Refining a nanobody against a Roadblock/LAMTOR2 domain protein

The target was a Roadblock/LAMTOR2 domain-containing protein from Bdelloidea, possibly just one domain of it: MAFREVEGLLDRILALENVSGYVCMNPTGVPIRTTFDDEYTTKLVTQLHPFLERIKRTANHIGLKSVNELRLKTQKCEFLIRTDKECSFIVVQRQKKTKIETED

The starting nanobody, numbered sequentially along its chain, was: EVQLVESGGGLVQPGGSLRLSCTTSTSLSRFVLMGWYRQAPGKQRELVASIVNSGYKNYADSMKGRFTISRDNARNTVFLEMNNLTTEDTAVYYCNARASGSTPLPIEYWGQGTQVTVSS

This is the structural model for those sequences.
Amino acid sequence: MAFREVEGLLDRILALENVSGYVCMNPTGVPIRTTFDDEYTTKLVTQLHPFLERIKRTANHIGLKSVNELRLKTQKCEFLIRTDKECSFIVVQRQKKTKIETED
Amino acid sequence: EVQLVESGGGLVQPGGSLRLSCTTSTSLSRFVLMGWYRQAPGKQRELVASIVNSGYKNYADSMKGRFTISRDNARNTVFLEMNNLTTEDTAVYYCNARASGSTPLPIEYWGQGTQVTVSS
């Protein structure tokens, strides 16, 4: 188990062209593995872990059992957050340009 | 200041081989990902191969089996071994390195490029 398999998956994700980096954290919000520096990693987990816990609570309150995935799309990048019982993965992706956008 | 210097490009006949080198001015351990891109005239820059700090290697589908990426941490160098070259491989090849940063956008460094020309 499971962490060596997760590490292999994270390496494959990092190699994708549009991926900027990732953070993997445990259920209590402690980072396990990160491609960002310590300062940014701390910002991500201290902000996103309580946010994710609130979203799980909200989902339960409206009749849903779990939150599998959360996507936070901004103008510069997208955060894809996948929740598992043992880890949460925060993957940061660069904003992908569409075909109809001209050179800017 | 981080610098990436490519070498090993040149003129080669179809079916030939070349080995590209990218030497960095700092330890490779500072980068989470290094790779090779190429840009042919009139085309967009495309990924050729990349290597994660752990040693995991990734290749563009069209290069799989012909190209091999590797790294030598002691020499601060990443290599691209290119075999069975065709005229379609003619391009400027760029070394790329990605480092951790304090923002969601990566810090990227690029070399100046090395020309590879495959012609009979």

All structures and binding effects here are computed estimates, and it would take experiments to confirm them.

The first step was T103M in the nanobody's CDR3, and the predicted verdict was destabilizing for binding. Thr103 only grazed the target's Phe36 and Tyr40, and methionine did no more. A long, hydrophobic side chain can suit aromatic neighbors, but this one found no extra packing. The contacts did not explain the drop, and the starting design remained the parent, the best so far and the base for the next replacement.

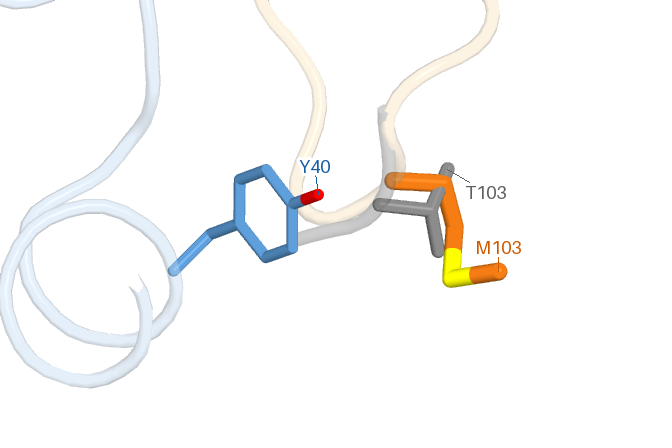
T103M beside the target's Tyr40, with the old side chain in gray, the new one in orange and target residues in blue. Throughout, dashed lines are the polar contacts of just the one model drawn; the text follows the consensus of the predictions, so the two can differ.

S102L, one position earlier, pushed predicted binding far downward. Ser102 had sat lightly against the target's Asp37 and Tyr40, and with leucine the complex could no longer be modelled reliably. A bulky, greasy side chain may have been a poor match for this polar edge.

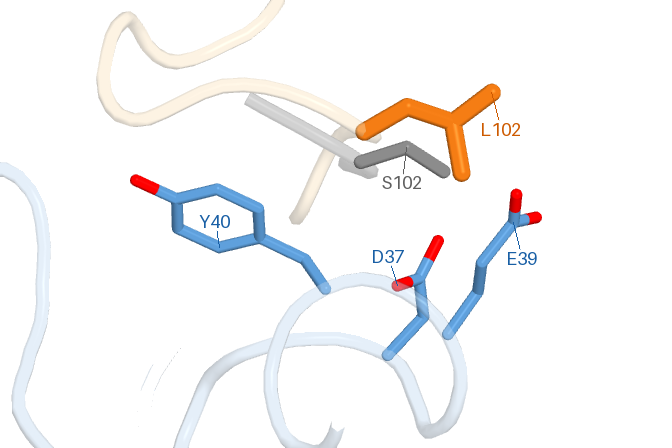
S102L with the target's Asp37, Glu39 and Tyr40.

S50N, in CDR2, made predicted binding stronger. Ser50 had hardly reached Ala15 on the target's helix, whereas asparagine rested against that residue and hydrogen-bonded to its backbone. Alanine has no polar side-chain atoms to pair with, so the gain probably came from an amide just long enough to reach the main chain. This design became the parent.

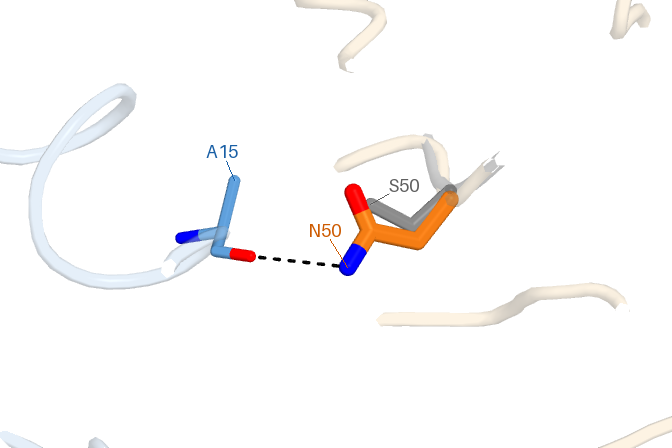
S50N with the target's Ala15.

For P104A, in CDR3, the computed verdict was roughly neutral. Pro104 lay against the target's Tyr40, Cys77 and Phe79, with a backbone hydrogen bond to Ser20. Alanine kept that bond and the Phe79 contact, gave up the other packing and added a backbone bond to Tyr40. The nanobody's Ser100 also lost its bond to the target's Thr35. Gains and losses may have cancelled, and the parent kept its proline.

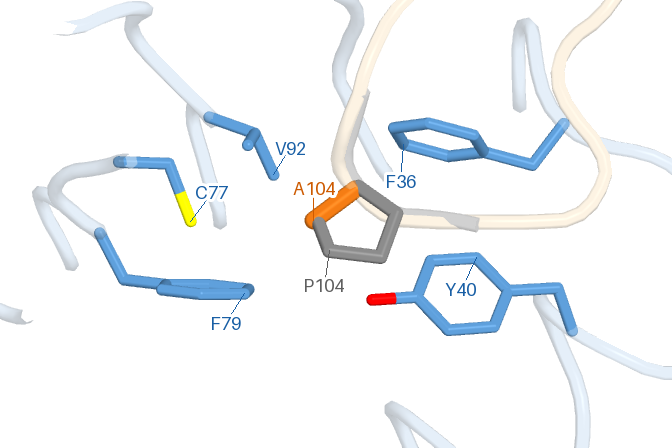
P104A among the target's Phe36, Tyr40, Cys77, Phe79 and Val92.

Basically, R98F sent predicted binding steeply downward and left no dependable pose. Arg98, in CDR3, sat near the target's Arg94, so removing a positive charge might have looked helpful. But it also hydrogen-bonded to the backbone of the target's Val19, which a phenylalanine side chain cannot do. That bond seemed to matter more than any repulsion.

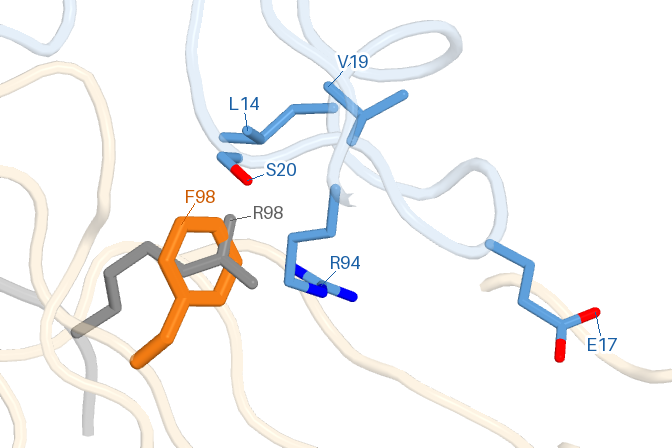
R98F with the target's Leu14, Glu17, Val19, Ser20 and Arg94.

S102N made predicted binding little different. Like serine, asparagine only brushed the target's Asp37 and Tyr40, although the nanobody's Val32 settled against the target's Leu14. Set beside the leucine result, this suggested that position 102 tolerated a modest polar residue while contributing little itself. The parent was unchanged.

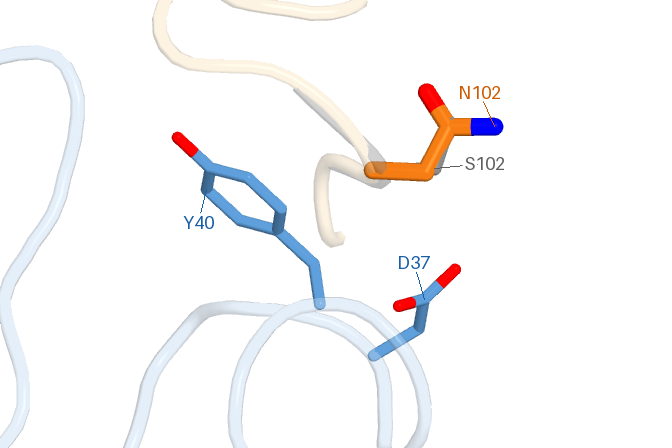
S102N with the target's Asp37 and Tyr40.

Next came R98Y, and the predicted verdict was severely destabilizing, again without a trustworthy pose. Tyrosine can donate a hydrogen bond, but its hydroxyl sits on a rigid ring. Reaching the backbone of the target's Val19 probably called for the flexible chain and multiple donors of arginine.

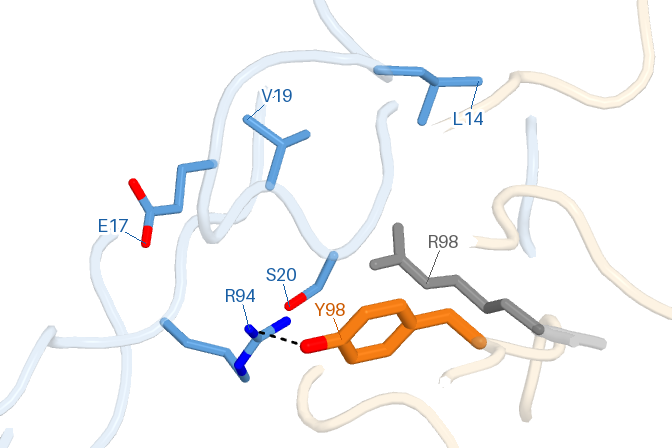
R98Y with the target's Leu14, Glu17, Val19, Ser20 and Arg94.

Together, Y56E, R98Y and G101I pushed predicted binding a long way down, and the nanobody could not be placed with confidence. In the parent, Tyr56 of CDR2 covered Asp11, Arg12 and Ala15 on the target's helix, while Gly101 of CDR3 bonded backbone to backbone with the target's Asp37. R98Y had been very damaging alone, so the result said little about the other two replacements.

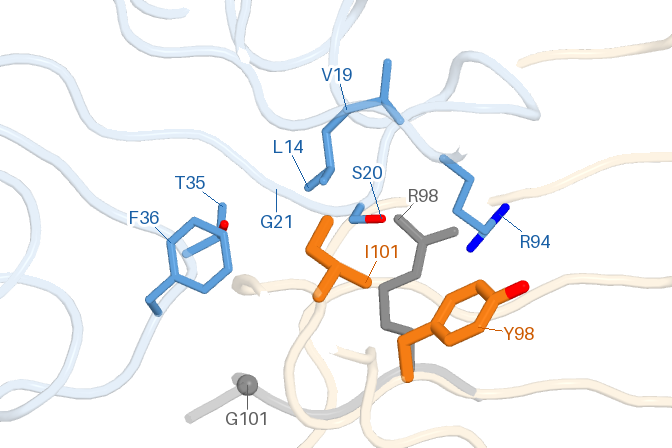
G101I and R98Y laid onto the parent's pose, with the target's Leu14, Val19, Ser20, Gly21, Thr35, Phe36 and Arg94.

L33F, Y56H and T103R made predicted binding much weaker, with no reliable complex to inspect. Leu33, in CDR1, had only skimmed the target's Leu14 and Ala15, and Thr103 was similarly peripheral. Enlarging both may have crowded the interface, and histidine offered less surface than Tyr56 to lay along the helix. These effects could not be separated.

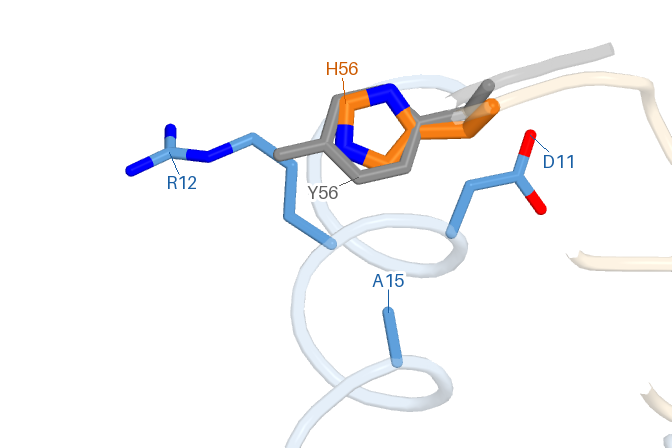
Y56H with the target's Asp11, Arg12 and Ala15.

With V32Y, in CDR1, the computed verdict was destabilizing. Val32 made only light contact with the target's Leu14 and Thr35. Tyrosine pressed against Leu14 and Ser20 and hydrogen-bonded to the backbone at Val19 and Ser20. Elsewhere, the nanobody's Val52 gained contact with the target's Ala15, and its Arg98 gained bonds to the backbone at Leu16 and Glu17.

In exchange, Ser100 and Gly101 of CDR3 lost their bonds to the target's Thr35 and Asp37. The larger ring may have shifted the nanobody away from that loop, at a cost the new contacts did not repay. The parent kept its valine.

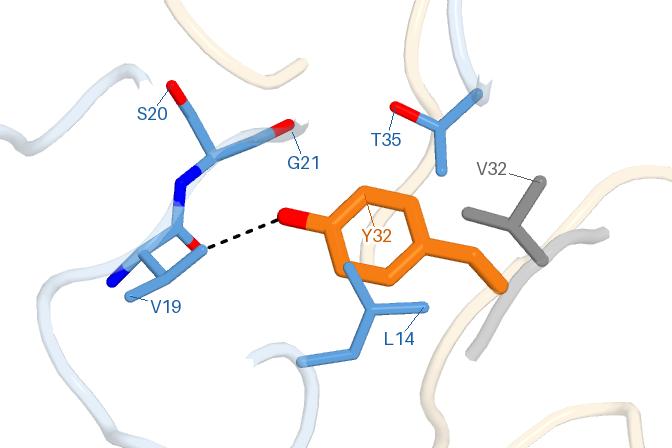
V32Y with the target's Leu14, Val19, Ser20, Gly21 and Thr35.

S100R pushed predicted binding upward. Ser100, in CDR3, had bonded to the backbone of the target's Thr35 and leaned on Phe36. Arginine bonded instead to the backbone of Thr34, in the adjoining strand, and lay along both Thr35 and Phe36. The nanobody's Val32 gained packing with the target's Leu14, while its Pro106 lost contact with Arg94. Arginine likely helped by supplying both a long stem for packing and a polar tip for the main chain. The new parent carried S50N and S100R.

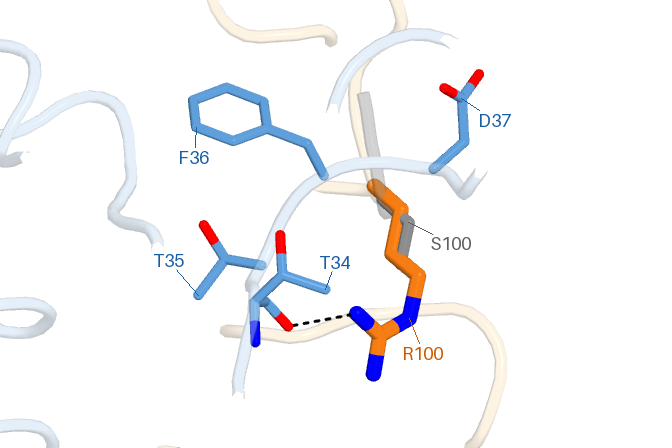
S100R with the target's Thr34, Thr35, Phe36 and Asp37.

N58F, in CDR2, made predicted binding weaker. Phenylalanine touched the target's Ala15 just as Asn58 had, but the nanobody's Asn50 lost its packing against that residue and its Val52 came away from the target's Leu14. The ring apparently unsettled its neighbors without finding anything new to hold.

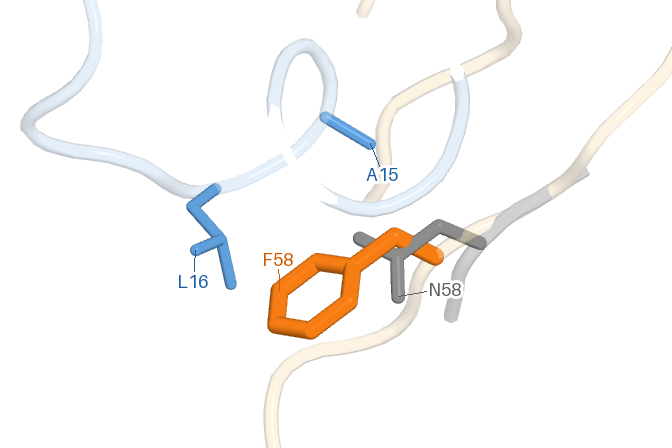
N58F with the target's Ala15 and Leu16.

The next step combined V52W, L105P and P106S, and the predicted verdict was heavily destabilizing. No convincing pose emerged. In the parent, Val52 had met the target's Leu14, Leu105 its Lys76 and Pro106 its Ser20. Tryptophan may have been too large beside the helix, or moving the proline may have reshaped CDR3, but no replacement could be singled out.

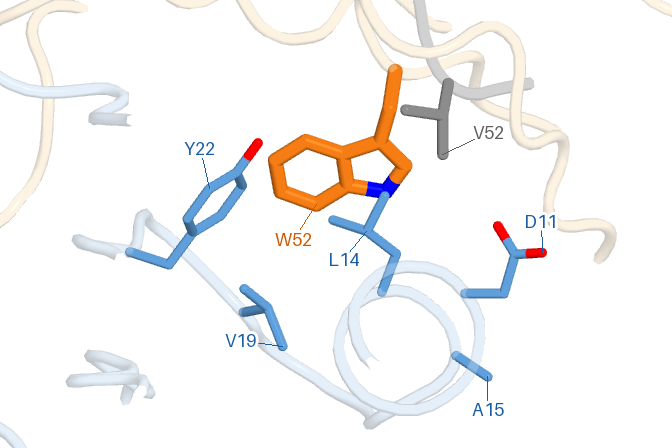
V52W with the target's Asp11, Leu14, Ala15, Val19 and Tyr22.

Basically, N58I drove predicted binding sharply downward. Isoleucine kept the contact with the target's Ala15, but the nanobody's Asn50 and Val52 lost the same packing as with phenylalanine. This time Arg98 also lost a bond it had in the parent, to the backbone of the target's Ser20. With a ring and a branched chain both faring poorly, position 58 appeared to prefer its small polar amide to hydrophobic bulk.

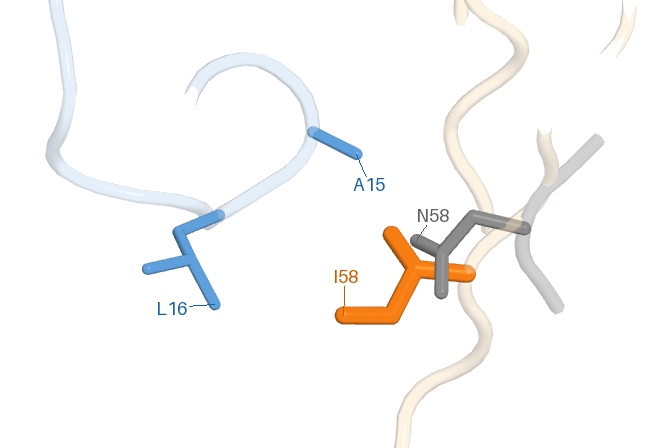
N58I with the target's Ala15 and Leu16.

Y56L, G101F and S102T made predicted binding far weaker and left the pose uncertain. The step removed the Tyr56 ring from the target's helix and added bulk at Gly101 and Ser102, both beside the target's Asp37. Glycine can take backbone shapes that other residues resist, so its loss was one plausible cause, though not an isolated one.

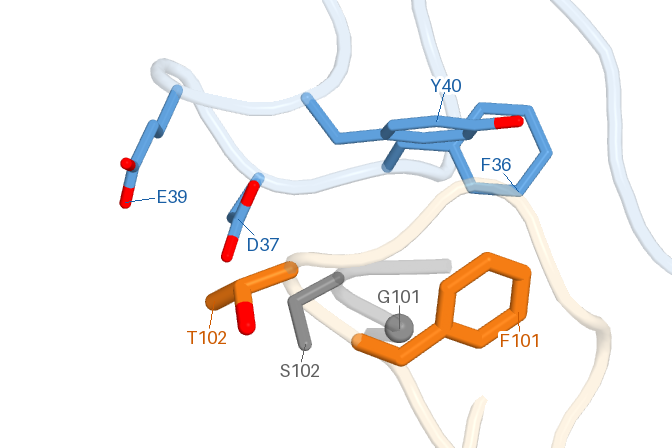
G101F and S102T with the target's Phe36, Asp37, Glu39 and Tyr40.

For V52I, S54F and G101F, the computed verdict was strongly destabilizing, and again the complex could not be modelled with confidence. Isoleucine was a mild enlargement beside the target's Leu14, but phenylalanine at position 54 removed the hydroxyl that had bonded to the target's Asp11. G101F was shared with the previous step, which raised suspicion without settling the matter.

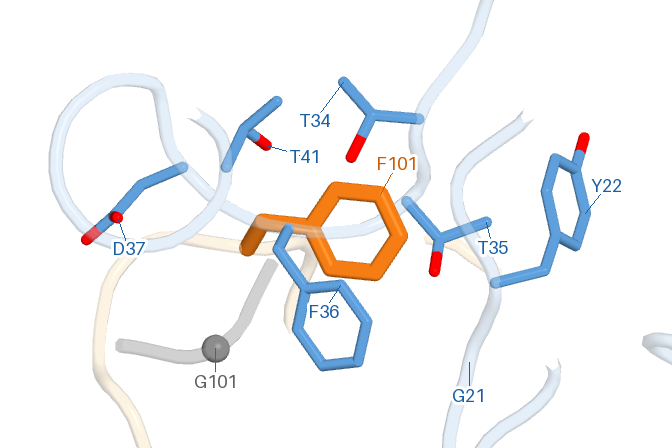
G101F laid onto the parent's pose, with the target's Gly21, Tyr22, Thr34, Thr35, Phe36, Asp37 and Thr41.

T103S, L105F and I107P, all in CDR3, pushed predicted binding upward. Leu105 had touched only the target's Lys76, while phenylalanine also reached Cys77 and Arg94. Ser103 stayed at the fringe of the target's Phe36 and Tyr40, and position 107 had no lasting contact before or after. The nanobody's Pro106 gained packing with Phe36, and its Arg100 lost packing with Thr35.

An aromatic ring suits the long stems of lysine and arginine, and a proline may have steadied the loop. The credit belonged to the three replacements as a set, however, and all were carried into the new parent.

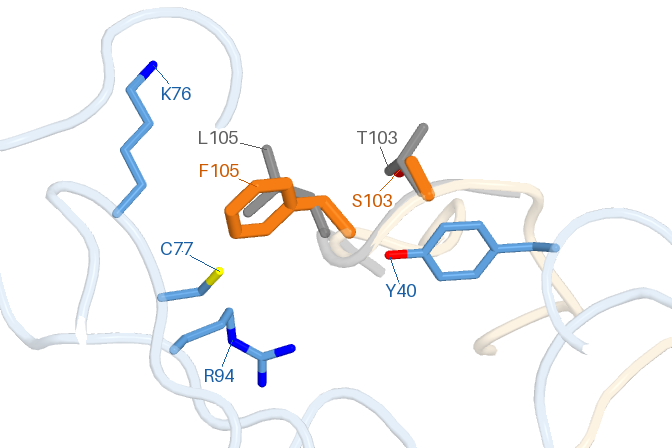
L105F and T103S with the target's Tyr40, Lys76, Cys77 and Arg94.

R98F, S103A and P104A made predicted binding much weaker. Phe98 lay against the target's Arg94 but gave up the bonds Arg98 had made to the backbone at Val19 and Ser20. Ala103 remained peripheral, and Ala104 kept its backbone bond to Ser20 while losing the packing with Tyr40, Cys77 and Phe79.

The nanobody's Glu108 also lost its salt bridge to Arg94, and its Val32 and Pro106 came away from the target's Leu14 and Phe36, respectively. Since R98F alone had been very damaging in an earlier parent and P104A about neutral, losing the arginine was the likeliest cause.

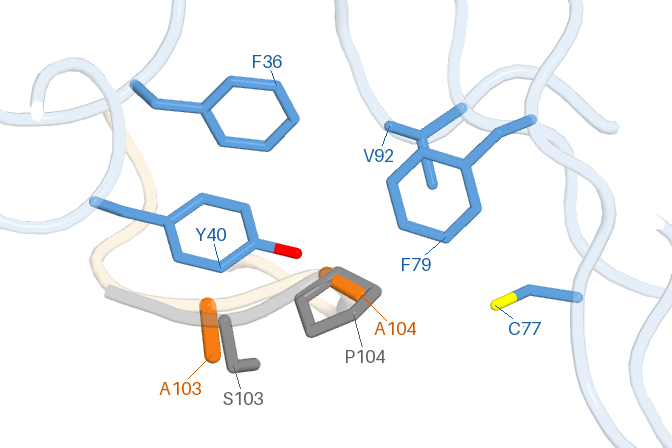
P104A and S103A among the target's Phe36, Tyr40, Cys77, Phe79 and Val92.

With G101E on its own, the predicted verdict was strongly destabilizing. The backbone bond to the target's Asp37 survived, and the nanobody's Arg100 regained contact with Thr35. However, Val32 lost its packing with the target's Thr35, Pro104 with Phe79 and Pro106 with Phe36. Losses so widely spread suggested a change in how CDR3 sat. A need for glycine's flexibility or small size would also fit the earlier variants with isoleucine and phenylalanine here.

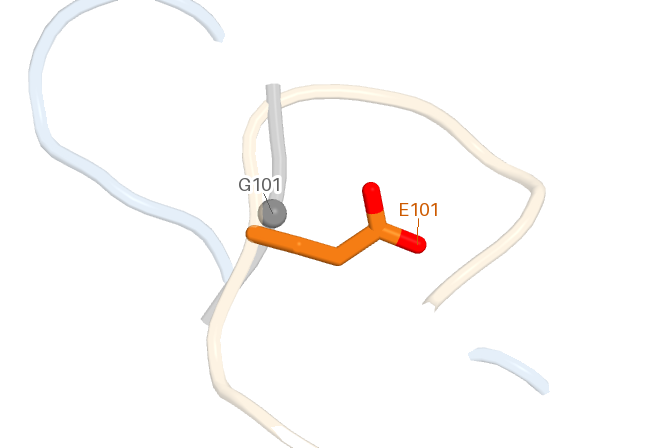
G101E, with no target residue close enough to be drawn.

The best design overall carried S50N, S100R, T103S, L105F and I107P. Its predicted binding was far better than that of the start, although the modelled interface was only moderately confident. Its sequence was: EVQLVESGGGLVQPGGSLRLSCTTSTSLSRFVLMGWYRQAPGKQRELVANIVNSGYKNYADSMKGRFTISRDNARNTVFLEMNNLTTEDTAVYYCNARARGSSPFPPEYWGQGTQVTVSS

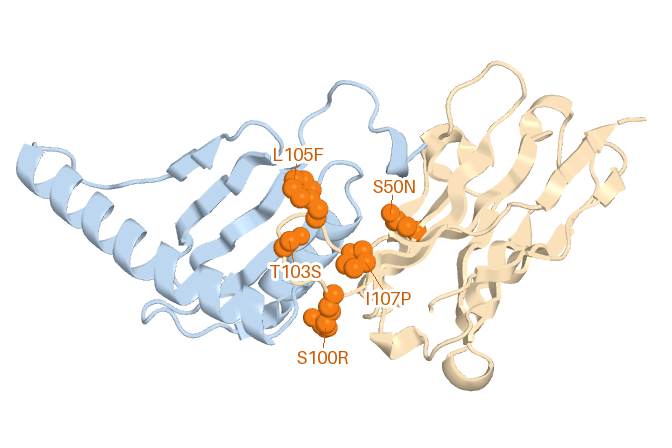
The whole final complex, with the target in pale blue, the nanobody in pale orange and the side chains that differ from the start as orange spheres.

Against this target, the predictions favored hydrogen bonds to exposed backbone. On the nanobody, that meant an asparagine at position 50 for the target's Ala15, an arginine at 98 for Val19 and Ser20, an arginine at 100 for Thr34, and a glycine at 101 to pair its own backbone with Asp37.

Around those bonds, the best model used modest side chains at nanobody positions 32 and 52 against the target's Leu14. Ser54 bonded to the target's Asp11, Tyr56 lay along the helix, and the framework's Leu47 met the target's Glu17. In CDR3, Pro104, for which alanine was tolerated, nestled against the target's Tyr40, Cys77 and Phe79, and Pro106 against Ser20 and Phe36. The ring of Phe105, introduced along with Ser103 and Pro107, covered the target's Lys76, Cys77 and Arg94, and Glu108 supplied the opposite charge for Arg94.

The predictions argued against aromatic rings at nanobody positions 32 and 98, hydrophobic bulk at 58, 102 and 103, and replacing Gly101. They favored larger side chains where these reached more of the target while leaving the hold on its helix and its Thr35 to Asp37 loop largely intact.